Designing a minibinder against YjbR

The target is the YjbR protein from an unclassified Methylobacterium.

Target sequence: MGVDIARVKALIATLEAVTSAPHFHRTAFRTPRKTFATLDEVGHDINLMFDPDLRDFFCEQVPAAFSPVPGGWGRMGATRCDLAIVDEATLMSALTAAHRLAAPKPRARRGGA

Starting binder sequence: MKTLEELAAELERFGKADPHASRDAQILLEKAFATSGEEQQRHVKVFLVFLGILKDAARKQREARRAQ

In silico complex, binder last:
Amino acid sequence: MGVDIARVKALIATLEAVTSAPHFHRTAFRTPRKTFATLDEVGHDINLMFDPDLRDFFCEQVPAAFSPVPGGWGRMGATRCDLAIVDEATLMSALTAAHRLAAPKPRARRGGA
Amino acid sequence: MKTLEELAAELERFGKADPHASRDAQILLEKAFATSGEEQQRHVKVFLVFLGILKDAARKQREARRAQ
């Protein structure tokens, strides 16, 4: 039941090309393109930079753990995940999805001939 | 753009690579078949995120087998 902070960081560490930096009271995790998650160790939650469609999917599937971030960020898709409630498999799926949305897009090969 | 039938075939092909991602992809594909228009397109968009995860996992498993 729930995922502790050390385990959350371990799950994030399995994702490719991730860097981190402080962001106010949170730790921001980034791909080379953009931030995909911000972790609040004290509040025991993690914000995931989803789009509105992925936000809606997780909020519908696991409403006890996922809710839109308040305000304009939530309208854009940012989703708060309660780390005291979410199970590890669901968290890993959510992290992987957010990471994939943030990853650099594959370049088309037509111009590279 | 692939048809829903083509997407279903890809899920069947890659679905064993990651059981959790496969479950999420299946849910979204069923929603896509049950809807139309913009709602269907939204489900397909999310499905493609999970399908991408499955394809990446399958590729890594093939690469690991070749190294044996």

Every structure and binding verdict here is a prediction drawn from a computer model of the interface, not a measurement.

How does predicted affinity change with the binder replacement Gly52Gln? It holds steady against the reference, the best design so far, which for now is the starting binder. Gly52, in helix 3, only grazes the target's Arg100, while glutamine rests against it. The added contact brings no clear benefit, so glycine stays.

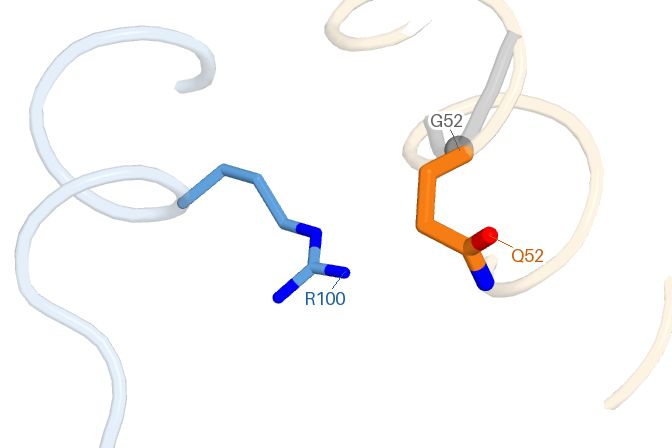
Gly52Gln beside the target's Arg100, with the old residue in gray, the new one in orange and target residues in blue. In every panel, a dashed line is a polar contact in that particular model; the text counts only contacts that most of the models share.

Should Ile27Phe be considered a predicted gain in binding? No, it is neutral and is not kept. Both side chains, in helix 2, lie against the target's Phe57 and Gln61. The ring finds no new partner, and the salt bridge from binder Lys31 to target Glu60 is lost.

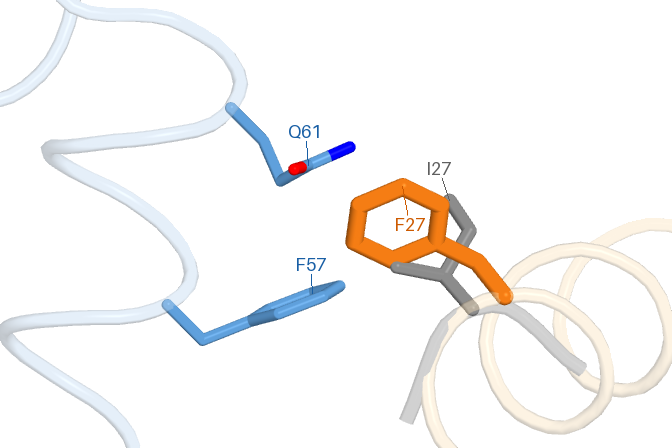
Ile27Phe with the target's Phe57 and Gln61.

Would predicted binding suffer with Leu48Met? No, it would hold steady. Neither residue at this helix 3 position keeps in contact with the target, which probably explains why the swap matters so little. Leucine stays.

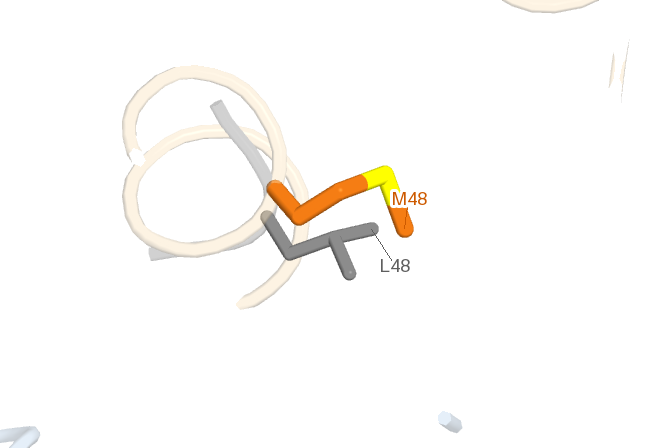
Leu48Met, with no target residue near enough to draw.

Is the Leu28Ile design predicted to bind more strongly or more weakly than the reference? Neither, it is about on par. Isoleucine preserves leucine's nonpolar contact from helix 2 to the target's Phe57, and binder Val49 picks up target Leu54. The reference is unchanged.

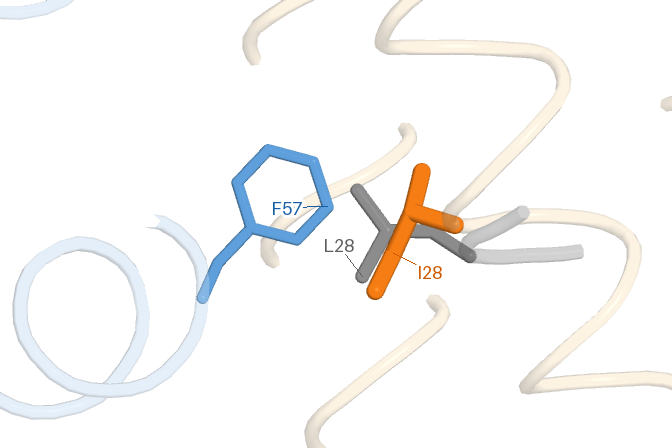
Leu28Ile with the target's Phe57.

Which better describes Phe50Gln in the model, a stronger binder or a weaker one? A far weaker one. From helix 3, Phe50 nestles among the target's Leu54, Phe57, Phe58 and Ala97. Glutamine gives up all of these and merely brushes target Ser93. A polar amide seems a poor substitute for an aromatic ring in this hydrophobic patch, and Phe50 stays.

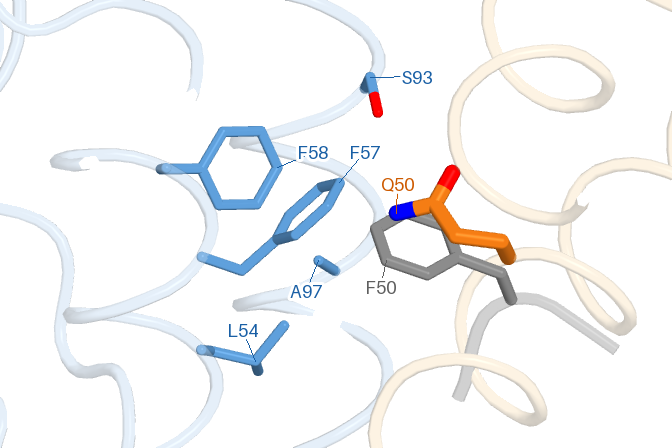
Phe50Gln with the target's Leu54, Phe57, Phe58, Ser93 and Ala97.

What happens to predicted affinity with Val49Ile? It rises. Valine, in helix 3, touches the target's Ala97, whereas isoleucine, one carbon larger, reaches target Leu101. The extra reach plausibly buries more nonpolar surface. This design becomes the reference.

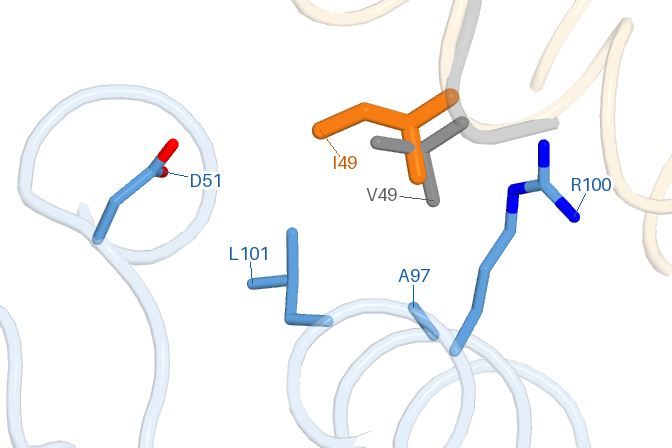
Val49Ile with the target's Asp51, Ala97, Arg100 and Leu101.

Does Leu28Glu count as a predicted gain in binding? No, it loses binding and is dropped. Glutamate still leans on the target's Phe57, but a charged group is probably a worse neighbor for that ring than leucine. Binder Phe50 also loses target Ala97, and gains elsewhere, including a hydrogen bond from binder His20 to target Thr90, do not compensate.

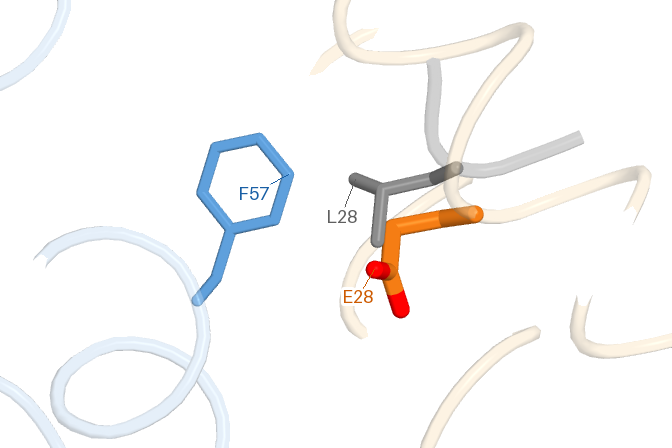
Leu28Glu with the target's Phe57.

If Asp56Ile were made, would predicted binding suffer? Yes, severely. Asp56, in helix 3, forms a salt bridge with the target's Arg100, which isoleucine cannot do. The model cannot place this variant reliably, so its contacts are unknown, but the charge pair may help fix the binder in position. Aspartate stays.

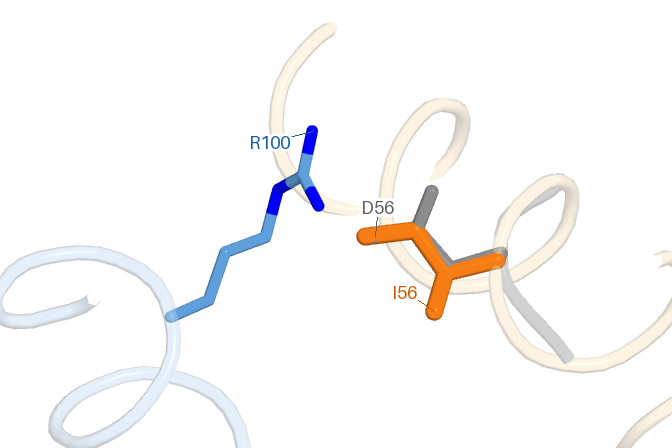
Asp56Ile, laid onto the earlier design's pose, with the target's Arg100.

Is Arg42Gly expected to bind more strongly or more weakly than the reference? Neither, the two are about level. Arg42, in helix 3, lies against the target's Asp53, which glycine hardly reaches. Binder Lys45 makes added contact with that aspartate, perhaps covering the loss. The arginine appears dispensable, though the replacement is not adopted.

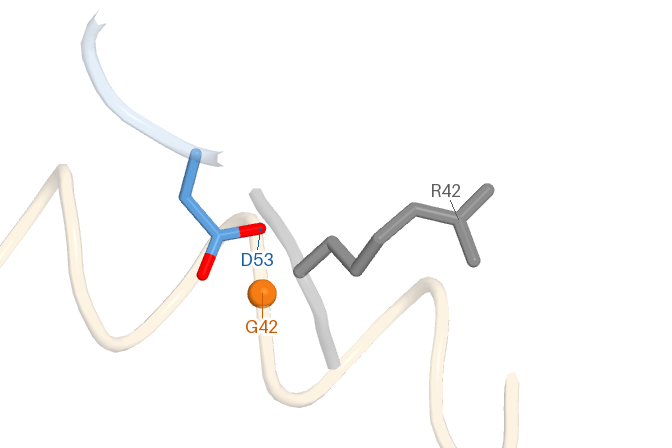
Arg42Gly with the target's Asp53.

Does the model make Leu28Tyr a stronger binder or a weaker one? A much weaker one, and it is discarded. Leucine sits against the target's Phe57, but with tyrosine no trustworthy arrangement of the complex emerges. The bulky ring may not fit there, although no contacts are available to confirm that.

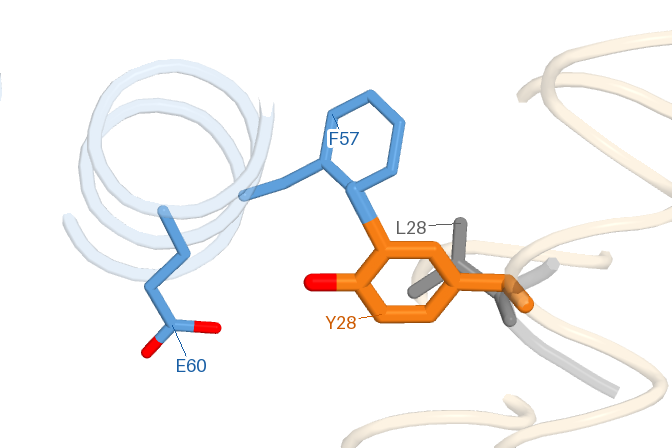
Leu28Tyr with the target's Phe57 and Glu60.

How does predicted affinity respond to Lys45Ile? It falls sharply. From helix 3, Lys45 forms salt bridges with the target's Asp51 and Asp53. Isoleucine only skims Asp53, and binder Arg42 loses its contact with that residue too. The acidic pair likely needs a positive partner here, so lysine stays.

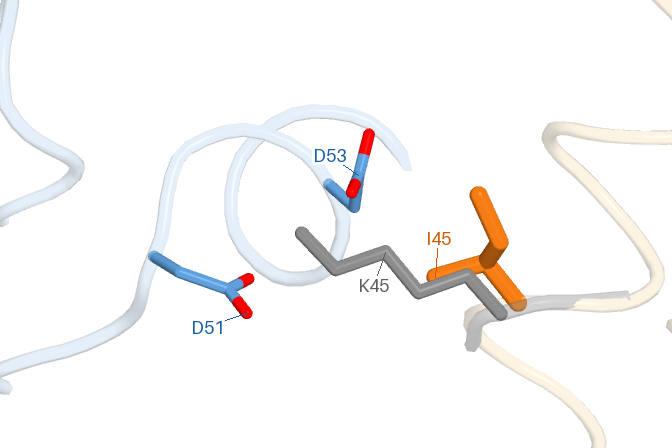
Lys45Ile with the target's Asp51 and Asp53.

Should Phe50His be considered a gain-of-binding variant in the model? No, it loses binding. Histidine keeps the target's Phe57 but lets go of Leu54, Phe58 and Ala97, while binder Ile27 slips off Phe57. A smaller, more polar ring apparently does only part of the job, consistent with the larger loss for glutamine. Phe50 again stays.

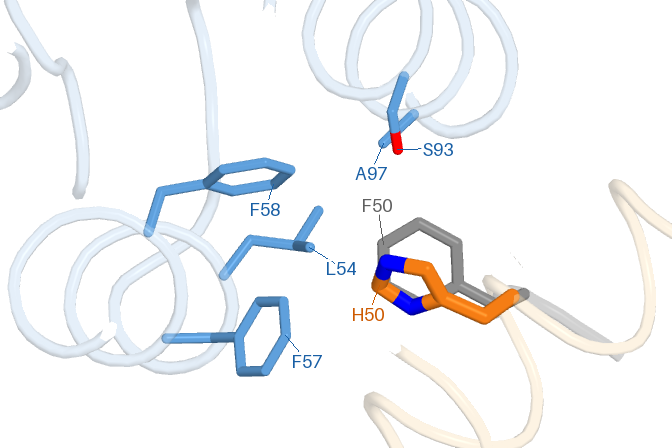
Phe50His with the target's Leu54, Phe57, Phe58, Ser93 and Ala97.

Would Asp24Glu hurt predicted binding? No, binding would actually improve. Asp24, in helix 2, touches the target's Phe57 and hydrogen-bonds to its Ser93. Glutamate keeps both interactions and also settles against the serine, so its extra methylene seems to fill the space better. This design, which retains Ile49, is the new reference.

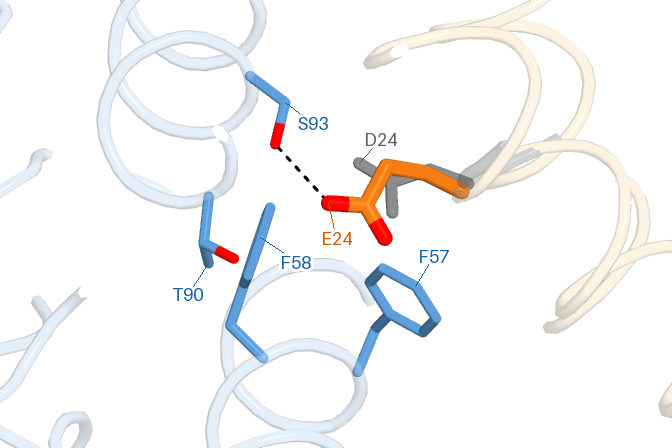
Asp24Glu with the target's Phe57, Phe58, Thr90 and Ser93.

Is Glu24Leu a stronger or weaker predicted binder than the reference? Stronger. Leucine gives up the hydrogen bond to the target's Ser93 but meets target Phe58 as well as Phe57. It comes out ahead even though binder Ile27 loses target Phe57 and binder Ile53 loses target Arg100. Nonpolar coverage of the rings appears to be worth more than the hydrogen bond, and Leu24 joins Ile49 in the reference.

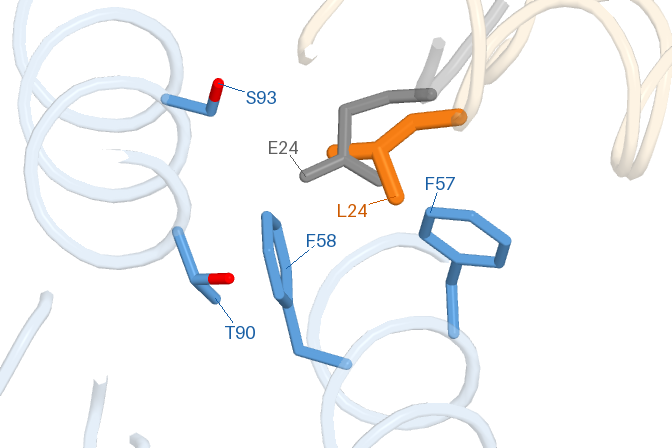
Glu24Leu with the target's Phe57, Phe58, Thr90 and Ser93.

Which better describes the modeled Val46Gly design, stronger or weaker? Weaker. Val46, in helix 3, fits against the target's Asp53, Leu54 and Phe57, and glycine holds on to none of them. It probably leaves a gap and may also loosen the helix. Binder Ile27 regains target Phe57, but that is not enough, and valine stays.

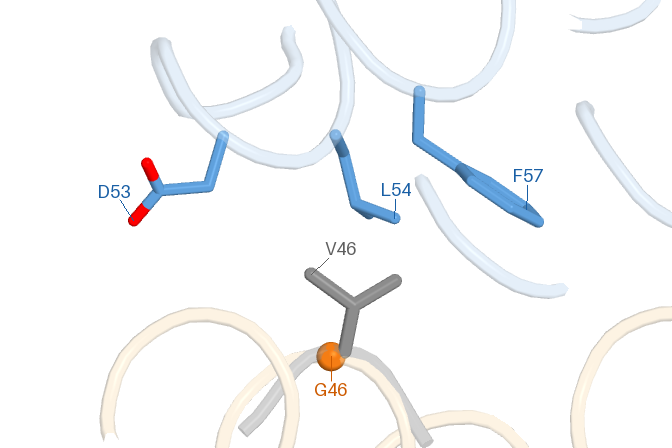
Val46Gly with the target's Asp53, Leu54 and Phe57.

What does Leu28Ile do to predicted affinity now that the binder carries Leu24 and Ile49? Affinity falls, although the same replacement is neutral in the starting binder. Both residues touch the target's Phe57, so the contacts do not explain the difference. Perhaps Leu24, one helical turn away, leaves less room for isoleucine's branched shape. Leu28 stays.

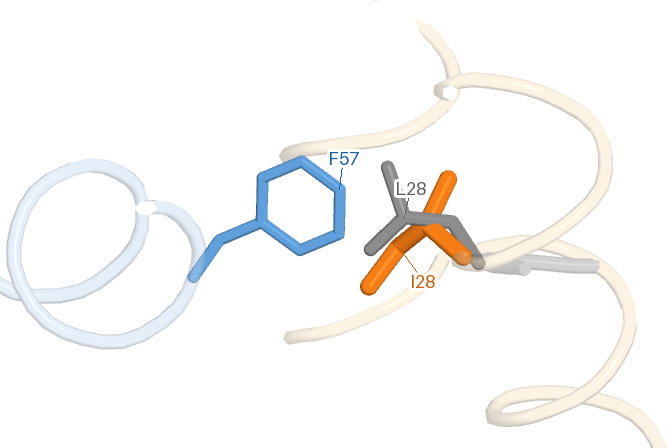
Leu28Ile with the target's Phe57.

The best design overall carries Asp24Leu, reached by way of glutamate, and Val49Ile. It is predicted to bind far better than the starting binder, and its interface is modeled with confidence.

Final binder sequence: MKTLEELAAELERFGKADPHASRLAQILLEKAFATSGEEQQRHVKVFLIFLGILKDAARKQREARRAQ

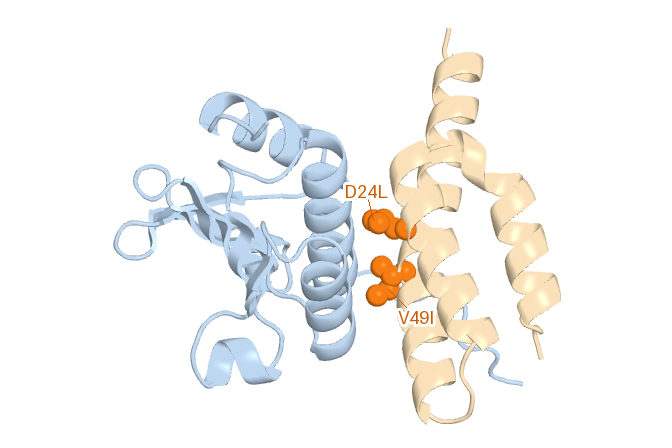
The whole final complex, with the target in pale blue, the binder in pale orange and the side chains that differ from the start as orange spheres.

So what does this target want from a binder? The predictions favor nonpolar side chains from helices 2 and 3 over the target's Leu54, Phe57 and Phe58: phenylalanine at binder position 50, valine at 46, and leucine at 24 and 28. They also prefer isoleucine to valine at 49, which in the final model joins binder Ile53 against target Ala97.

Around this core, they favor complementary charges, with binder Lys45 facing target Asp51 and Asp53, and binder Asp56 facing target Arg100. In the final model, binder Lys31 also pairs with target Glu60, and binder His20 hydrogen-bonds to target Thr90 and Ser93, though neither binder residue is tested by replacement.

The predictions argue against polar residues at binder position 50, glycine at 46, and nonpolar substitutes for the charges at 45 and 56. At 28 they disfavor glutamate, tyrosine and, in the improved binder, isoleucine. Positions 27, 42, 48 and 52 each tolerate the one replacement tried, with no clear predicted gain.